# Editing a nanobody against Pseudomonas acyl-CoA-binding protein

The target, acyl-CoA-binding protein from Pseudomonas: MNELDQRFKRATEIANRDIGFKPEAAVLLRSYALYKQATIGDIEGERPEPDEVVDIAKYAAWEQLEGMSSDEAKQQYVNLVEKTLAE

The starting nanobody, numbered sequentially along its chain: QVQLVESGGGLVQAGGSLRLSCAASGSLPSIVSMGWYRQAPGKERELVAAILLDGSTLYADSVKGRFTISRDNAKNTVYLQMNSLKPEDTAVYYCNFVQLSGMFGSLLSTDYWGKGTPVTVSS

None of these binders was made or tested; all structures and binding effects are predictions.

## M103->G + F104->Y

This pair of CDR3 edits left predicted binding about the same. M103 had rested against target A15, which glycine only grazed. F104 had packed against target A15 and Y77, while tyrosine kept Y77 and traded A15 for T12, N16 and Y35. The gains and losses may have cancelled out.

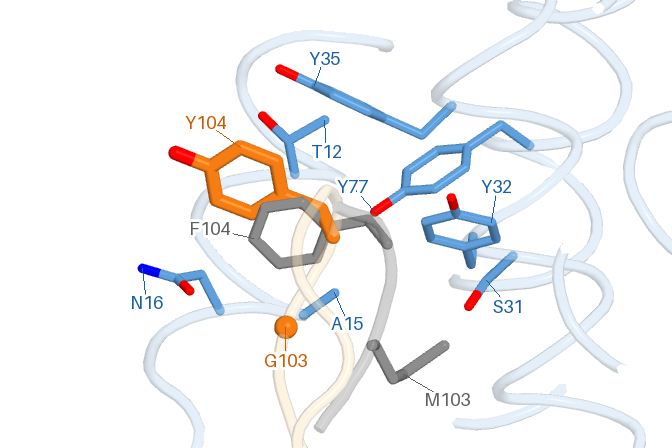
F104->Y and M103->G near target T12, A15, N16, Y35 and Y77, with old side chains in gray, new ones in orange and target residues in blue. The close-ups each come from a single predicted structure, whose polar contacts are dashed; the discussion ignores those that don't recur across predictions.

## S30->K + L100->N

The mutant ranked far lower than the current lead, still the starting design. In CDR1, S30 had hydrogen-bonded to the backbone of target P23 and touched A25. In CDR3, L100 had packed against target L28 and L29. No reliable binding pose emerged, but a long lysine could disrupt that hydrogen bond, and polar asparagine is a poor partner for leucines.

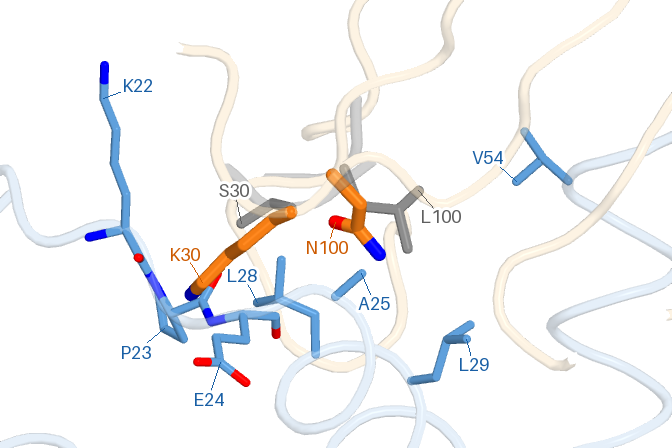
S30->K and L100->N laid onto the earlier pose, near target P23, A25, L28 and L29.

## S33->D + L58->E + G105->K

With these edits, the modelled interaction got much weaker. S33 in CDR1 had sat against target V53, L58 in CDR2 against I56, and G105 in CDR3 had brushed Y35. The mutant could not be placed with confidence. All the edits put charges beside largely nonpolar side chains, which probably carried a cost for shedding water.

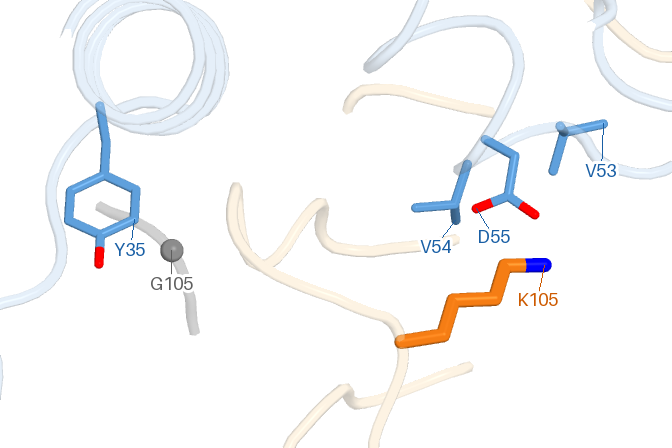
G105->K laid onto the earlier pose, with target Y35, V53, V54 and D55.

## S30->F + L58->F

Predicted binding was sharply reduced, and the pose became uncertain. Phenylalanine at binder position 30 lacks the hydroxyl that serine could offer the backbone of target P23. At 58 it kept the hydrophobic character that suited target I56 but changed the shape. Either edit could have been responsible.

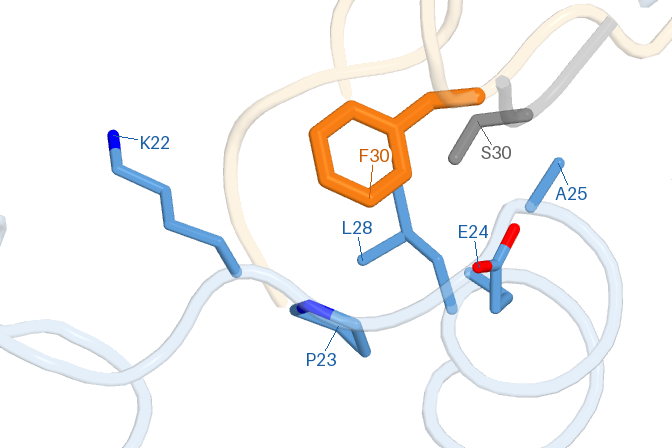
S30->F beside target K22, P23, E24 and A25.

## A50->V + F104->I + S109->N

This combination ranked lower and gave no dependable pose. A50 in CDR2 and S109 in CDR3 had only skimmed target V53 and V54, respectively, while F104 had packed against A15 and Y77. Branched isoleucine may have fitted poorly in place of the flat ring, though the other edits also added bulk near the target.

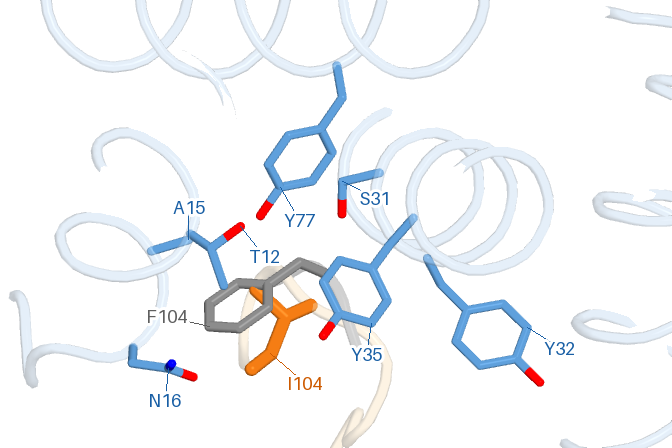
F104->I among target T12, A15, N16, Y35 and Y77.

## D54->S + M103->G + F104->Y

Predicted binding was essentially unchanged. Binder position 54, in CDR2, made no lasting target contact as either aspartate or serine. G103 again gave up methionine's packing on target A15, and Y104 this time lay against T12 and Y77. Adding D54->S to the first mutant's edits thus made little apparent difference.

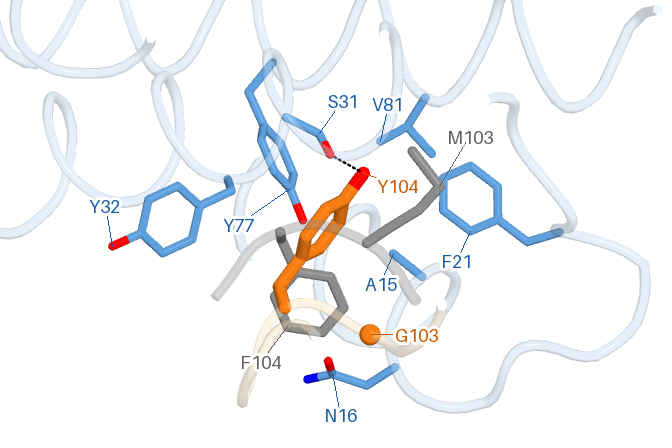
F104->Y and M103->G near target A15, N16, Y32 and Y77.

## M103->G + F104->A

The modelled interaction got stronger, and this mutant became the current lead. G103 only grazed target A15 and N16. A104 gave up the ring's contacts with target A15 and Y77, packed against T12 and Y35, and formed a backbone hydrogen bond to N16. Elsewhere, binder S33 loosened its contact with target V53.

The first mutant differed from this one only in having tyrosine at 104, so alanine made the difference in the presence of G103. A small side chain may let the loop's backbone approach target N16 closely enough to bond.

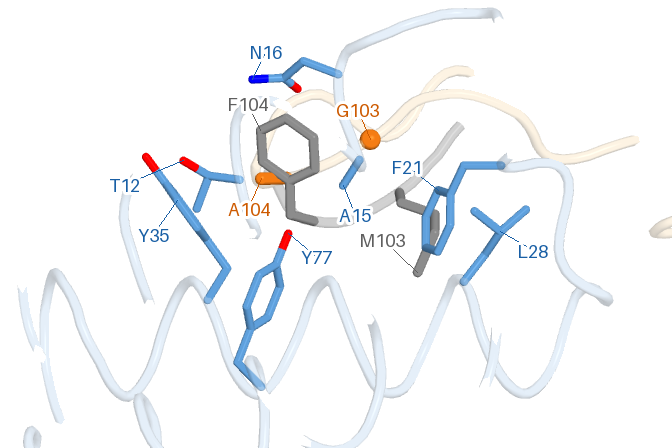
F104->A and M103->G with target T12, A15, N16, Y35 and Y77.

## A104->Q + L107->H + S109->I

Changing these CDR3 residues dropped the design far below the current lead, with no trustworthy pose. A104 had held target T12, Y35 and N16, L107 had nestled among L28, L29, Y32 and K58, and S109 had rested on V54. Glutamine may have disturbed the backbone hydrogen bond, and polar histidine may have been ill suited to the leucine's mostly greasy surroundings.

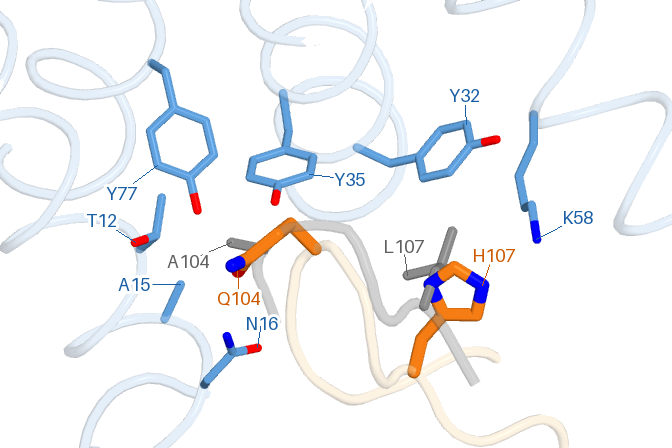
A104->Q and L107->H near target T12, N16, Y32, Y35 and K58.

## A50->D + L100->Y

Predicted binding fell steeply. Binder A50 had lain at the edge of target V53, and binder L100 against target L29. The new complex was too uncertain to read contacts from. A carboxylate next to valine and a bulky ring in leucine's place were both plausible causes.

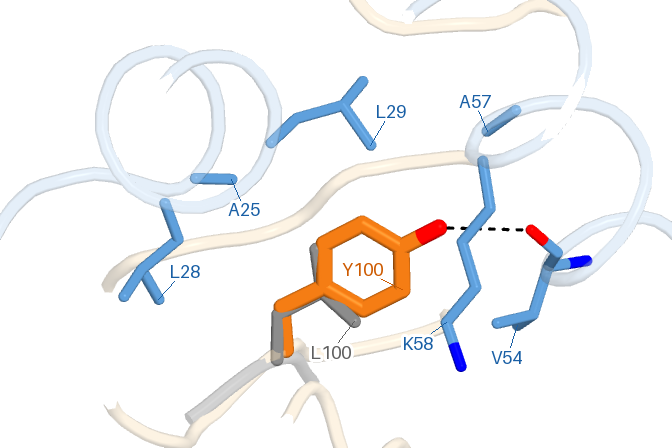
L100->Y near target A25, L28, L29 and V54.

## A104->L + S109->L

The double leucine mutant ranked much lower, and its placement was unreliable. Binder A104 had packed against target T12 and Y35 while bonding to N16, and S109 had touched V54. Leucine is a reasonable chemical match for those nonpolar surfaces, so size or shape seemed the likelier problem at one or both sites.

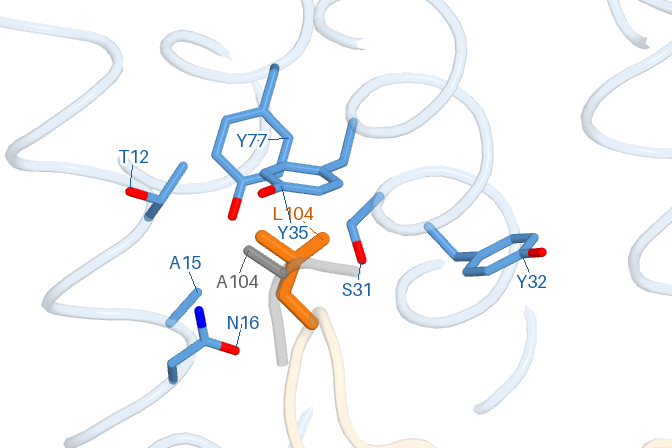
A104->L among target T12, A15, N16, Y35 and Y77.

## S33->N + L58->Y + L100->S

Here the modelled interaction got far weaker, with no convincing pose. Binder S33 had only brushed target V53, but L58 had covered V53 and I56, and L100 had met target L29. Swapping both leucines for hydroxyl-bearing residues, one larger and one smaller, may have spoiled that hydrophobic packing.

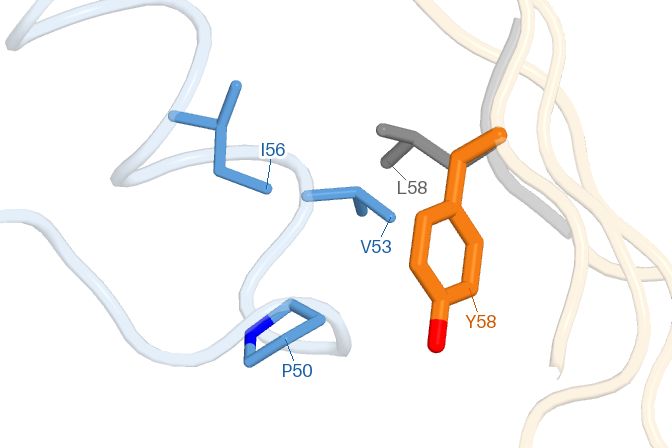
L58->Y laid onto the earlier pose, beside target P50, V53 and I56.

## I31->M + S33->K + L53->M

This mutant ranked far lower. In CDR1, M31 skimmed target A25 as isoleucine had, and K33 lost serine's light touch on V53. In CDR2, M53 kept leucine's contacts with target A25 and A26 and added L29.

Although binder L100 gained target V54, framework L47 came away from target D51, and L58 from V53 and I56. Those losses probably outweighed the gains. Lysine may have pushed this side of the interface apart, but it was not tried alone.

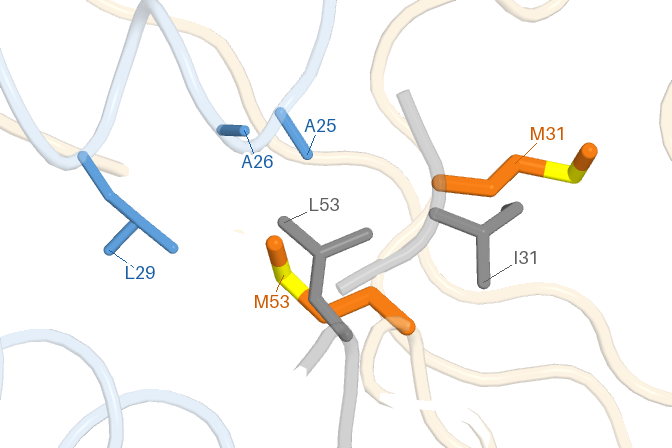
L53->M and I31->M near target A25, A26 and L29.

## P29->L + L53->H

Predicted binding improved greatly, making this the current lead. Binder P29 in CDR1 had made no consistent contact, whereas leucine packed against target K22, presumably along its hydrocarbon stem. Binder H53 kept target A25 and A26 and reached target L29, while S30 lost its packing on A25.

Removing proline may have freed the loop, and histidine's flat ring may suit the small alanines. Methionine at 53 had reached the same residues in a much lower-ranked mutant, so that contact alone did not guarantee a gain.

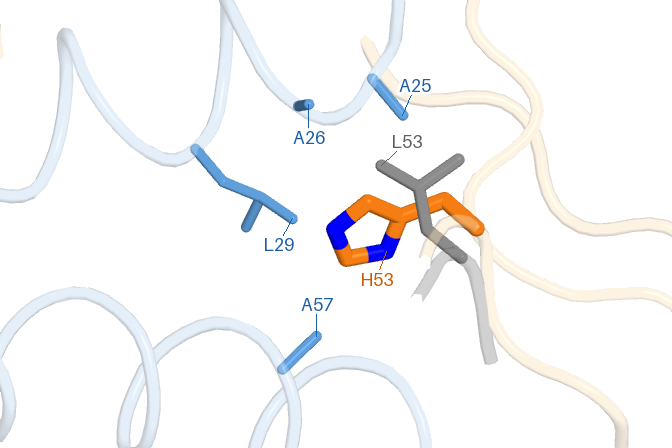
L53->H with target A25, A26, L29 and A57.

## L29->Q + S101->L

The ranking barely moved, so the current lead stayed. Binder Q29 only grazed target K22, and L101 in CDR3 lost serine's faint contact with target L28. Meanwhile, binder S33 gained packing on target V53, and L100 on A25 and L28. These may have compensated, or leucine's contact with K22 may have mattered little.

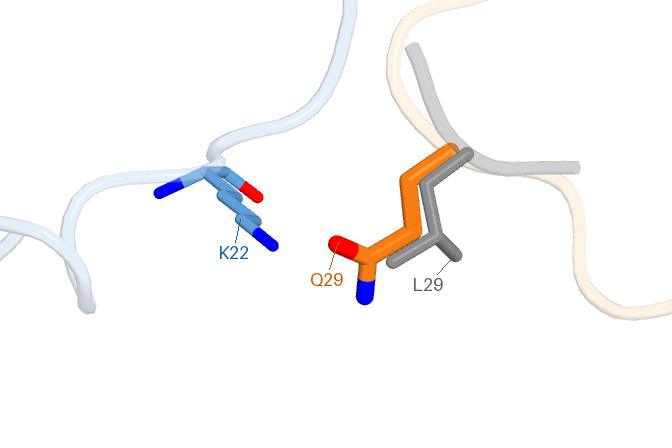
L29->Q beside target K22.

## M34->K + V98->I + S101->Q

This mutant ranked higher, and all its edits were carried forward. In CDR3, V98 had scarcely reached target V54, but the slightly larger isoleucine packed against both V53 and V54. Framework L47 also gained target V53. Q101 brushed target K22 and L28, and CDR1 position 34 had no stable contact before or after. Fuller coverage of the target's valines was the most visible explanation, though no mutant isolated it.

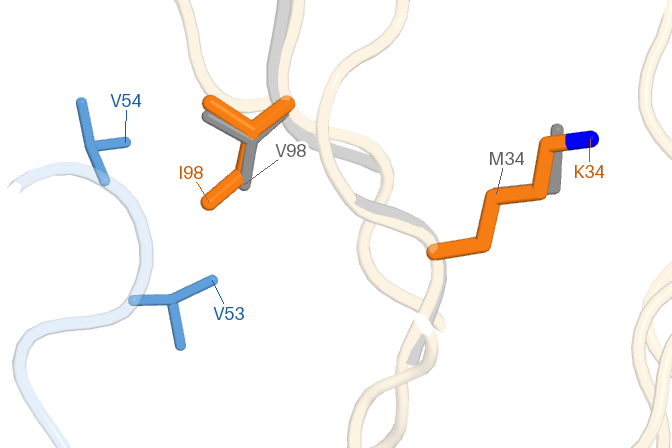
V98->I and M34->K, shown with target V53 and V54.

## A50->F + A104->F

Predicted binding was reduced. Binder F50 packed against target V53 and I56, where alanine had only skimmed V53, but it appeared to displace its neighbors. Binder L47 lost V53, and L58 left V53 and I56 for target P50. Binder F104 touched target Y77 but gave up T12, Y35 and the hydrogen bond to N16. A new contact between binder L100 and target L28 was evidently not enough to compensate.

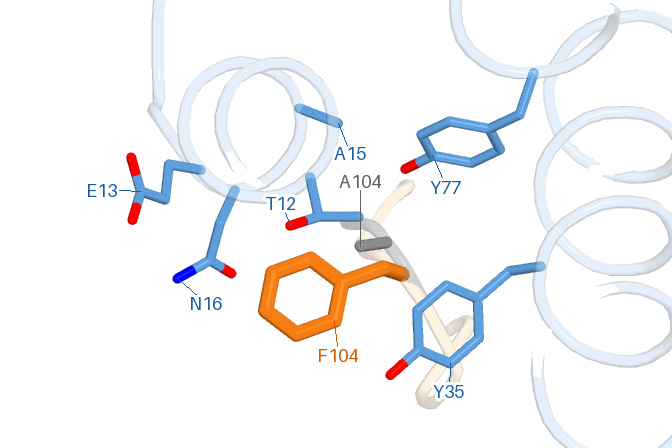
A104->F near target T12, A15, N16, Y35 and Y77.

## The final design

The best design overall carried P29->L + M34->K + L53->H + V98->I + S101->Q + M103->G + F104->A. It ranked far higher than the start, and its interface was predicted with confidence.

Final sequence: QVQLVESGGGLVQAGGSLRLSCAASGSLLSIVSKGWYRQAPGKERELVAAILHDGSTLYADSVKGRFTISRDNAKNTVYLQMNSLKPEDTAVYYCNFIQLQGGAGSLLSTDYWGKGTPVTVSS

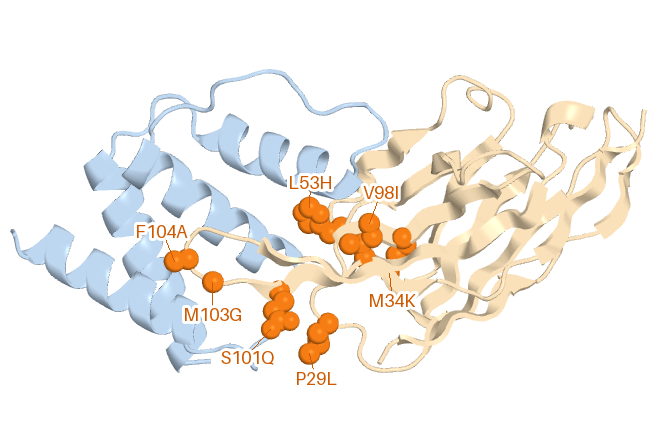
The whole final complex, with the target in pale blue, the binder in pale orange and side chains that differ from the start as orange spheres.

## What this target wants from a binder

The predictions favored closely fitted aliphatic side chains over the target's hydrophobic helical surfaces. Binder L47, L58 and I98 shared target V53 and, respectively, reached D51, I56 and V54. Binder L100 met target L29, and L107 lay among target L28, L29, Y32 and K58. Histidine at binder position 53 covered target A25, A26 and L29, and arrived with leucine in place of the binder's P29.

Small residues were favored at the hydrogen-bonding sites: binder S30 at the backbone of target P23, and binder A104, next to G103, bonding through its backbone to target N16 while touching T12 and Y35.

The predictions argued against charges at binder positions 33, 50 and 58, bigger residues at 30, 50, 104 and 109, and polar or aromatic replacements for L58, L100 and L107. Because those edits came in combinations, often without a reliable pose, each warning remains tentative.